Fitting a minibinder to domain IV of elongation factor G

This site on domain IV of Micromonospora elongation factor G poses a mixed chemical problem. Aliphatic side chains lie among arginines and histidines on its strands and loops, so a binder has to cover greasy surface while leaving the nearby charges with either a partner or access to water.

Target sequence: MSDRPDWTTPIRALHVRHGTQTACGGIAIVLADVEPHPAYAFTTRFDGRPPGPADLRQECVDGFADGMRTELARLCGGQPPPVRVVLRRILVHDVDSSAAINRAAGRLAAAEAVRRATAGRH

Starting minibinder, 81 residues: MSLEERLKEAAGRDANEFYEIAEDYIEENEGDPNLAEKVREFAKEFEEKYPDLPEDIKENLRVIVQLAEDLAWIERIRARR

A model of the two together, with the target as the first chain:
């Protein structure tokens, strides 16, 4: 019998740091929640002021959203689960941040969300 | 008015105001290499002093500590490059 993720309970404060020591590596830091929702959705609801310039912020958000959606779909049988991902904080730095590093952070956040949804904090 | 007093008043009114006061403090002090430790100790002492804080304020304390810790982590990554 396989463990199926339970998406009916909110997952709070998914926190991801992703970066490397190499000069070609980027840095991503995200804080997100995953809440029950009839169909997959993504939104931003920043805890504080929106970070950085709007165009770079949107690039970072889009990367994270893509990585999160894609990896949730992969881990959940080919389709994203019935949740709303709420991005609460995201690092935006003109040197360190990119869509690519945030896409990686999205995949890590998705894996952690699935882990929490299947671990059963019963 | 002290930081603690401003945060206590905001805790009674508005969690968003609470977060923004703390965020401003962190931004004003981002050059302090001990900022994460100071914020962690403040949050612990604040919660001990005010054990009946609303749940959204308690969450904000944890997130604020995390923000300060993230800044320290960034500095460690950059130093190793």

All structures and binding changes here are computed, and none has been checked by experiment. At the start, binder helix 4 lies across the target's strands, while helix 2 meets the loop carrying target Arg49. Each trial is built on and compared with the reference, meaning the best design so far.

1. Against the reference, the p.Leu67Phe variant roughly ties on predicted affinity. Binder position 67, in helix 4, rests against target Arg89 as either leucine or phenylalanine. Binder Glu59 also gains a salt bridge to target Arg12, with no evident net benefit. The starting design remains the reference.

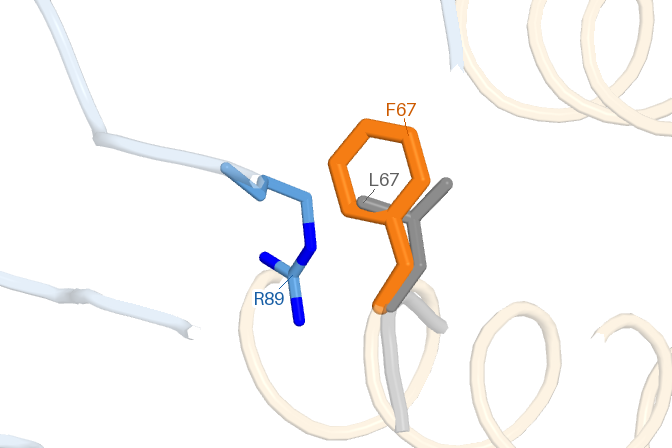
The p.Leu67Phe substitution beside target Arg89, with the old side chain gray, the new one orange and the target blue. Throughout, dashed lines are the polar contacts of just the one model drawn; the text counts only contacts that most of the models share.

2. The p.Glu41Lys variant is predicted to leave the binder about as able to bind. Neither side chain at this helix 3 position makes a lasting target contact, which probably explains why reversing the charge matters so little. It is not kept.

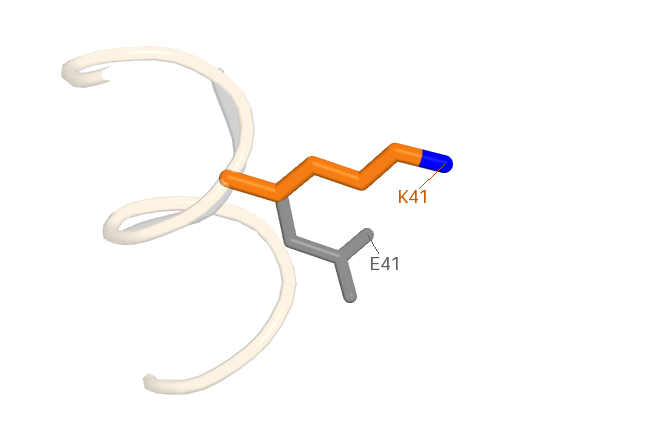
The p.Glu41Lys substitution, with no target residue near enough to draw.

3. In the binder, p.Glu27Trp/p.Ile74Leu is expected to lower affinity sharply. In helix 2, tryptophan forfeits the salt bridge to target Arg49, and binder Glu23 loses its own bridge to that arginine. In helix 4, position 74 keeps target Leu91 but trades target Ile29 for Ile27. Lost charge pairing, altered hydrophobic fit or both could be responsible. The pair is dropped.

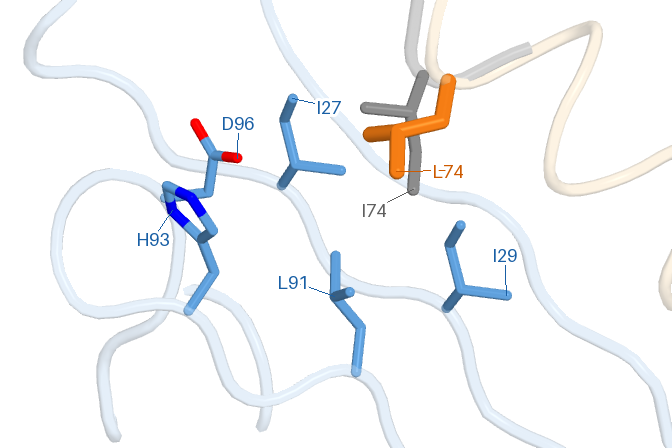
The p.Ile74Leu substitution among target Ile27, Ile29 and Leu91.

4. Incorporating p.Leu67Gln is predicted to have little effect on affinity. Glutamine lies against target Arg89 as leucine does, suggesting that this contact does not need a strongly hydrophobic side chain. The reference stays.

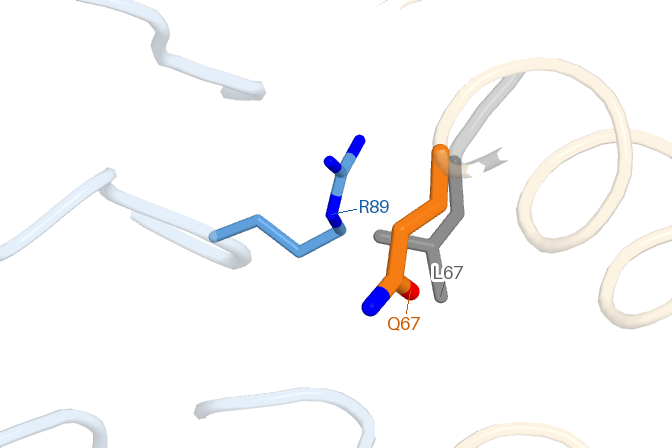
The p.Leu67Gln substitution next to target Arg89.

5. Against the reference, p.Gln66Asp/p.Arg78Asp loses heavily on predicted affinity. Both positions are in helix 4. Binder Asp66 still touches target His15, but replacing binder Arg78 removes a hydrogen bond to target His93 and a salt bridge to target Asp96, leaving acid facing acid. That repulsion is a plausible cause, although neither substitution is tested alone. Both are discarded.

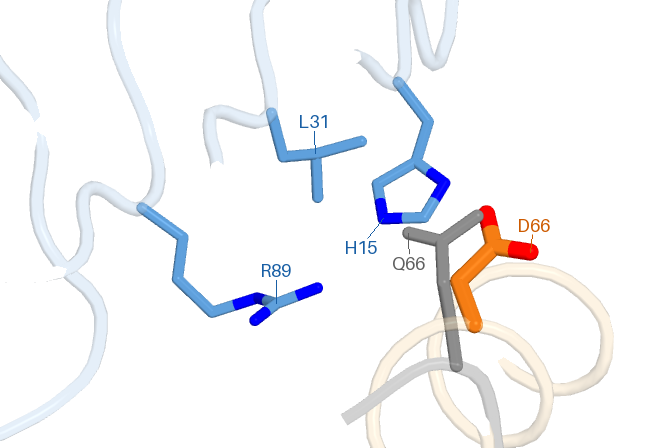
The p.Gln66Asp substitution with target His15, Leu31 and Arg89.

6. The p.Gln66Tyr/p.Asp70Leu variant is predicted to leave the binder far less able to bind. In the reference, binder Gln66 touches target His15, while Asp70, a turn along helix 4, hydrogen-bonds to that histidine, pairs with target Arg17 and Arg89, and contacts target Ile29. Leucine cannot supply those polar interactions, though the bulky tyrosine may also hurt. The variant cannot be placed reliably on the target, so its contacts are unknown, and it is set aside.

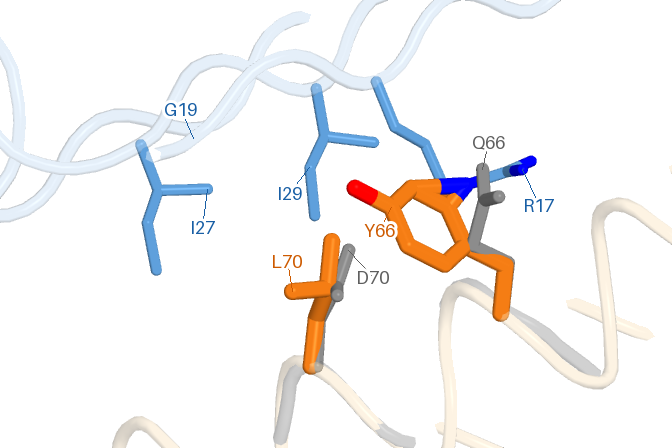
The p.Gln66Tyr/p.Asp70Leu substitutions, with the old binder overlaid on the new pose, near target Arg17, Ile27 and Ile29.

7. In the binder, p.Glu59Asp/p.Gln66Leu is expected to raise affinity. The shorter acid at position 59 of helix 4 keeps its salt bridge to target Arg88 and no longer sits close to the like charge of target Asp33. Binder Leu66 offers target His15 a nonpolar surface in place of an amide. Either could help, though the Asp33 encounter also disappears in trial 4 without a gain. This variant becomes the reference.

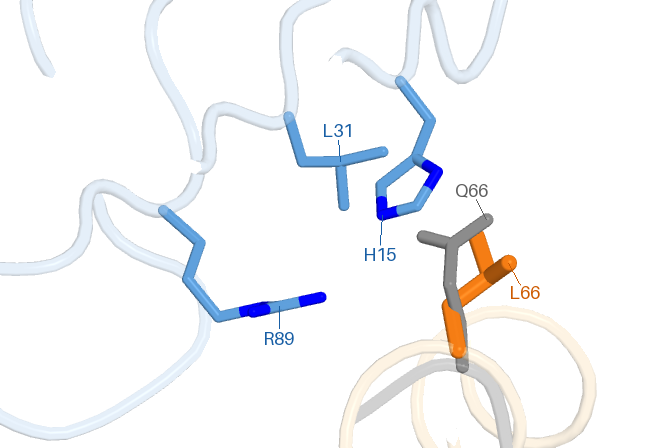
The p.Gln66Leu substitution with target His15, Leu31 and Arg89.

8. Incorporating p.Arg80Gly leaves computed affinity about where it is. Binder Arg80, at the end of helix 4, only grazes target Gln21 in the reference, and glycine has no persistent contact, so there seems little to lose. The reference is unchanged.

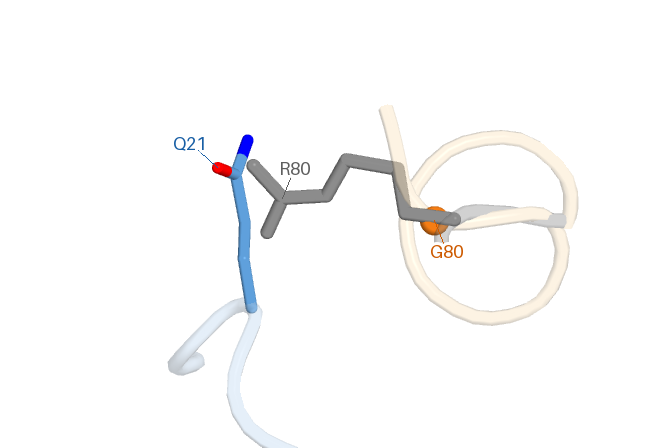
The p.Arg80Gly substitution near target Gln21.

9. Against the reference, p.Tyr19Asp/p.Asp70Tyr loses by a wide margin on predicted affinity. Binder Tyr19, in helix 2, normally covers target Asp47 and Gly48, where another acid would probably be unwelcome. The carboxylate of binder Asp70, partner to target His15, Arg17 and Arg89, is removed again. No dependable bound arrangement emerges, and the blame cannot be divided. Neither substitution is kept.

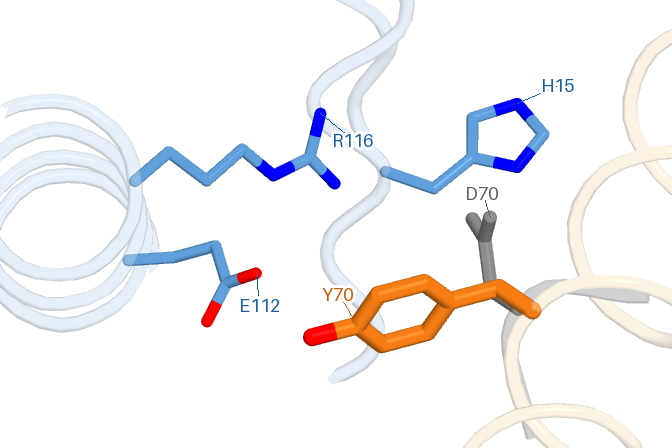
The p.Asp70Tyr substitution, with the old binder overlaid on the new pose, near target His15, Glu112 and Arg116.

10. The p.Glu23Asp variant is predicted to leave the binder much less able to bind. Binder Glu23 forms a salt bridge from helix 2 to target Arg49, whereas aspartate merely brushes target Arg49 and Arg89. Binder Asp70 also loses its bridge to target Arg89. The charge is the same and just one methylene is missing, so reach appears to be the issue. Glutamate stays.

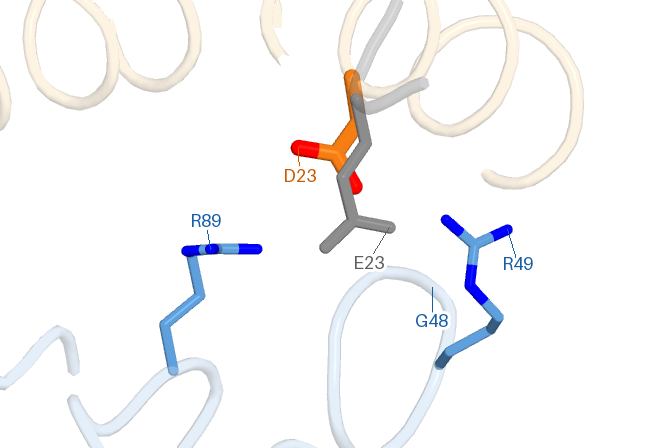
The p.Glu23Asp substitution with target Gly48, Arg49 and Arg89.

11. In the binder, p.Asp24Gln is expected to lower affinity. Binder Asp24, also in helix 2, pairs with target Arg49, while the neutral glutamine finds no stable partner on the target. Extra length apparently cannot make up for missing charge, and the reference stands.

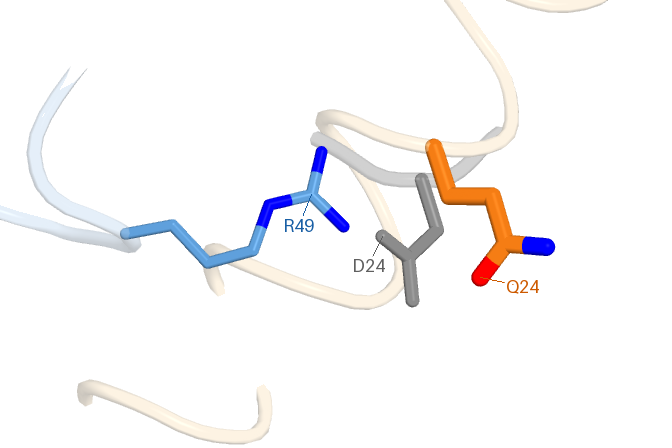
The p.Asp24Gln substitution near target Arg49.

12. Incorporating p.Asn16Gln is predicted to boost affinity. Asparagine at this helix 2 position skims target Asp47, and the longer glutamine extends that light contact to target Phe46 and Gly48. Binder Glu20 now leans on target Arg49, while binder Glu27 loses its bridge to it. The helix may sit better against the loop, but such faint contacts do not fully explain the gain. This becomes the reference.

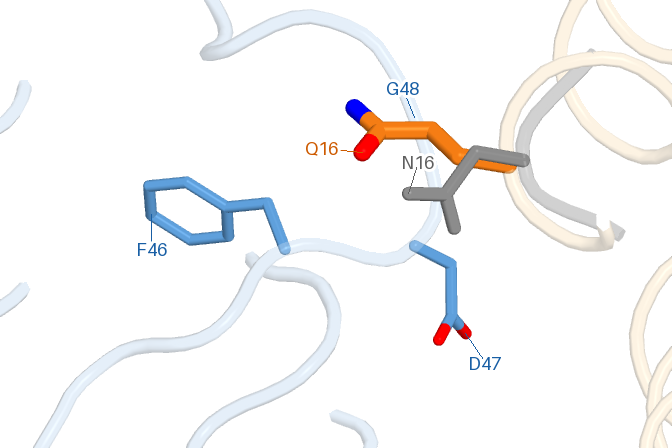
The p.Asn16Gln substitution beside target Phe46, Asp47 and Gly48.

13. Against the reference, p.Leu67Tyr/p.Ile77Phe comes out about level on predicted affinity. Binder Tyr67 still meets target Arg89. Further along helix 4, Phe77 retains target Ile27 and also reaches target Gly19, Thr20 and Gln21, while binder Asp59 gains a bridge to target Arg12. The broader footprint brings no clear advantage and is not adopted.

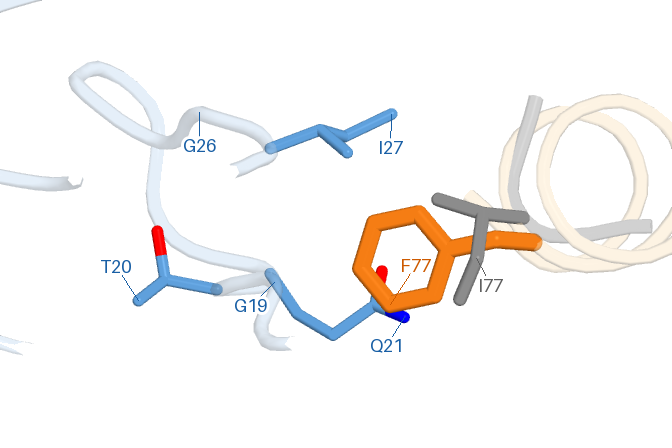
The p.Ile77Phe substitution with target Gly19, Thr20, Gln21 and Ile27.

14. The p.Tyr19Met variant is expected to leave the binder about equally able to bind. Methionine keeps contact with target Asp47 but gives up Gly48. Target Arg89 switches its salt bridge from binder Asp70 to binder Glu23, and keeping a partner may be why the exchange is tolerated. The reference retains tyrosine.

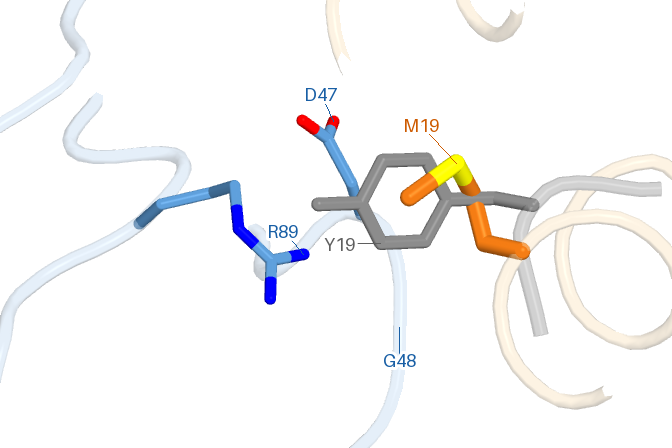
The p.Tyr19Met substitution with target Asp47, Gly48 and Arg89.

15. In the binder, p.Asn60Leu is expected to leave affinity essentially intact. This helix 4 position exchanges a glancing contact with target Arg88 for contact with target Asp47. A hydrocarbon probably has little to offer an acid, and the substitution is not carried forward.

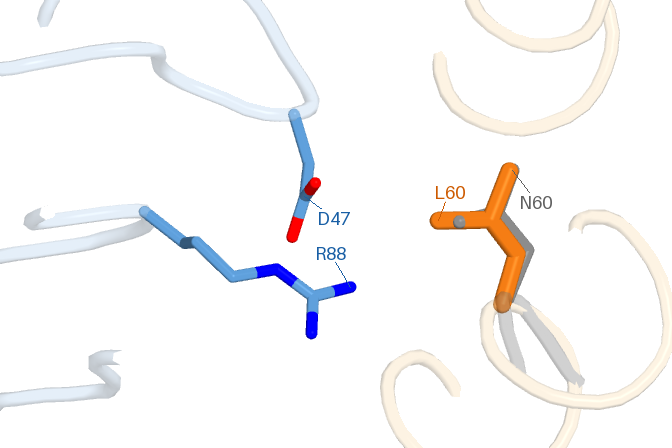
The p.Asn60Leu substitution with target Asp47 and Arg88.

16. Incorporating p.Leu67Phe into the current reference makes no clear difference to modelled affinity. As in trial 1, the ring takes over leucine's contact with target Arg89, so the intervening substitutions seem not to have made this position more selective. Leucine stays.

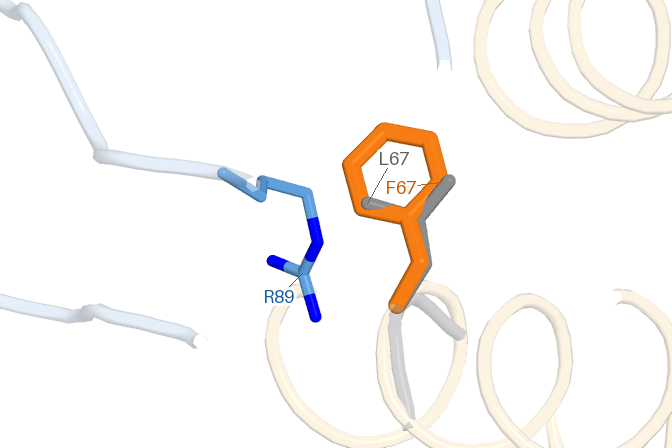
The p.Leu67Phe substitution alongside target Arg89.

The best design is that of trial 12, carrying p.Asn16Gln/p.Glu59Asp/p.Gln66Leu. It is predicted to bind far better than the start, and its interface is modelled with confidence.

Final sequence: MSLEERLKEAAGRDAQEFYEIAEDYIEENEGDPNLAEKVREFAKEFEEKYPDLPEDIKDNLRVIVLLAEDLAWIERIRARR

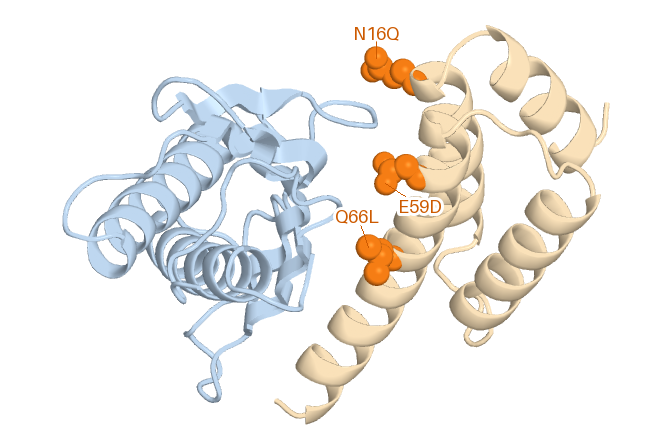
The whole final complex, with the target pale blue, the binder pale orange and the side chains of p.Asn16Gln/p.Glu59Asp/p.Gln66Leu as orange spheres.

So what does this target want? The predictions favor a hydrophobic helix face with well-placed charges in and around it. Binder Val63, Trp73, Ile74 and Ile77 cover target Leu31, Ile29, Ile27 and Leu91. The clearest evidence concerns target Arg49, which favors a long acid at binder position 23 and a negative charge at 24. Binder Asp70, facing target His15, Arg17 and Arg89, and binder Arg78, facing target His93 and Asp96, also look important, though each is only ever replaced alongside another residue. The predicted gains come from glutamine at binder position 16 and from aspartate at 59 together with leucine at 66.

Binder position 67 accepts aliphatic, aromatic and amide side chains, and the substitutions tried at 41, 60 and 80 change little, as does methionine at 19. The predictions argue against shortening binder Glu23 or neutralizing Asp24 and, less cleanly, against a hydrophobic or aromatic residue at 70, an acid at 78, or tryptophan at 27 combined with leucine at 74.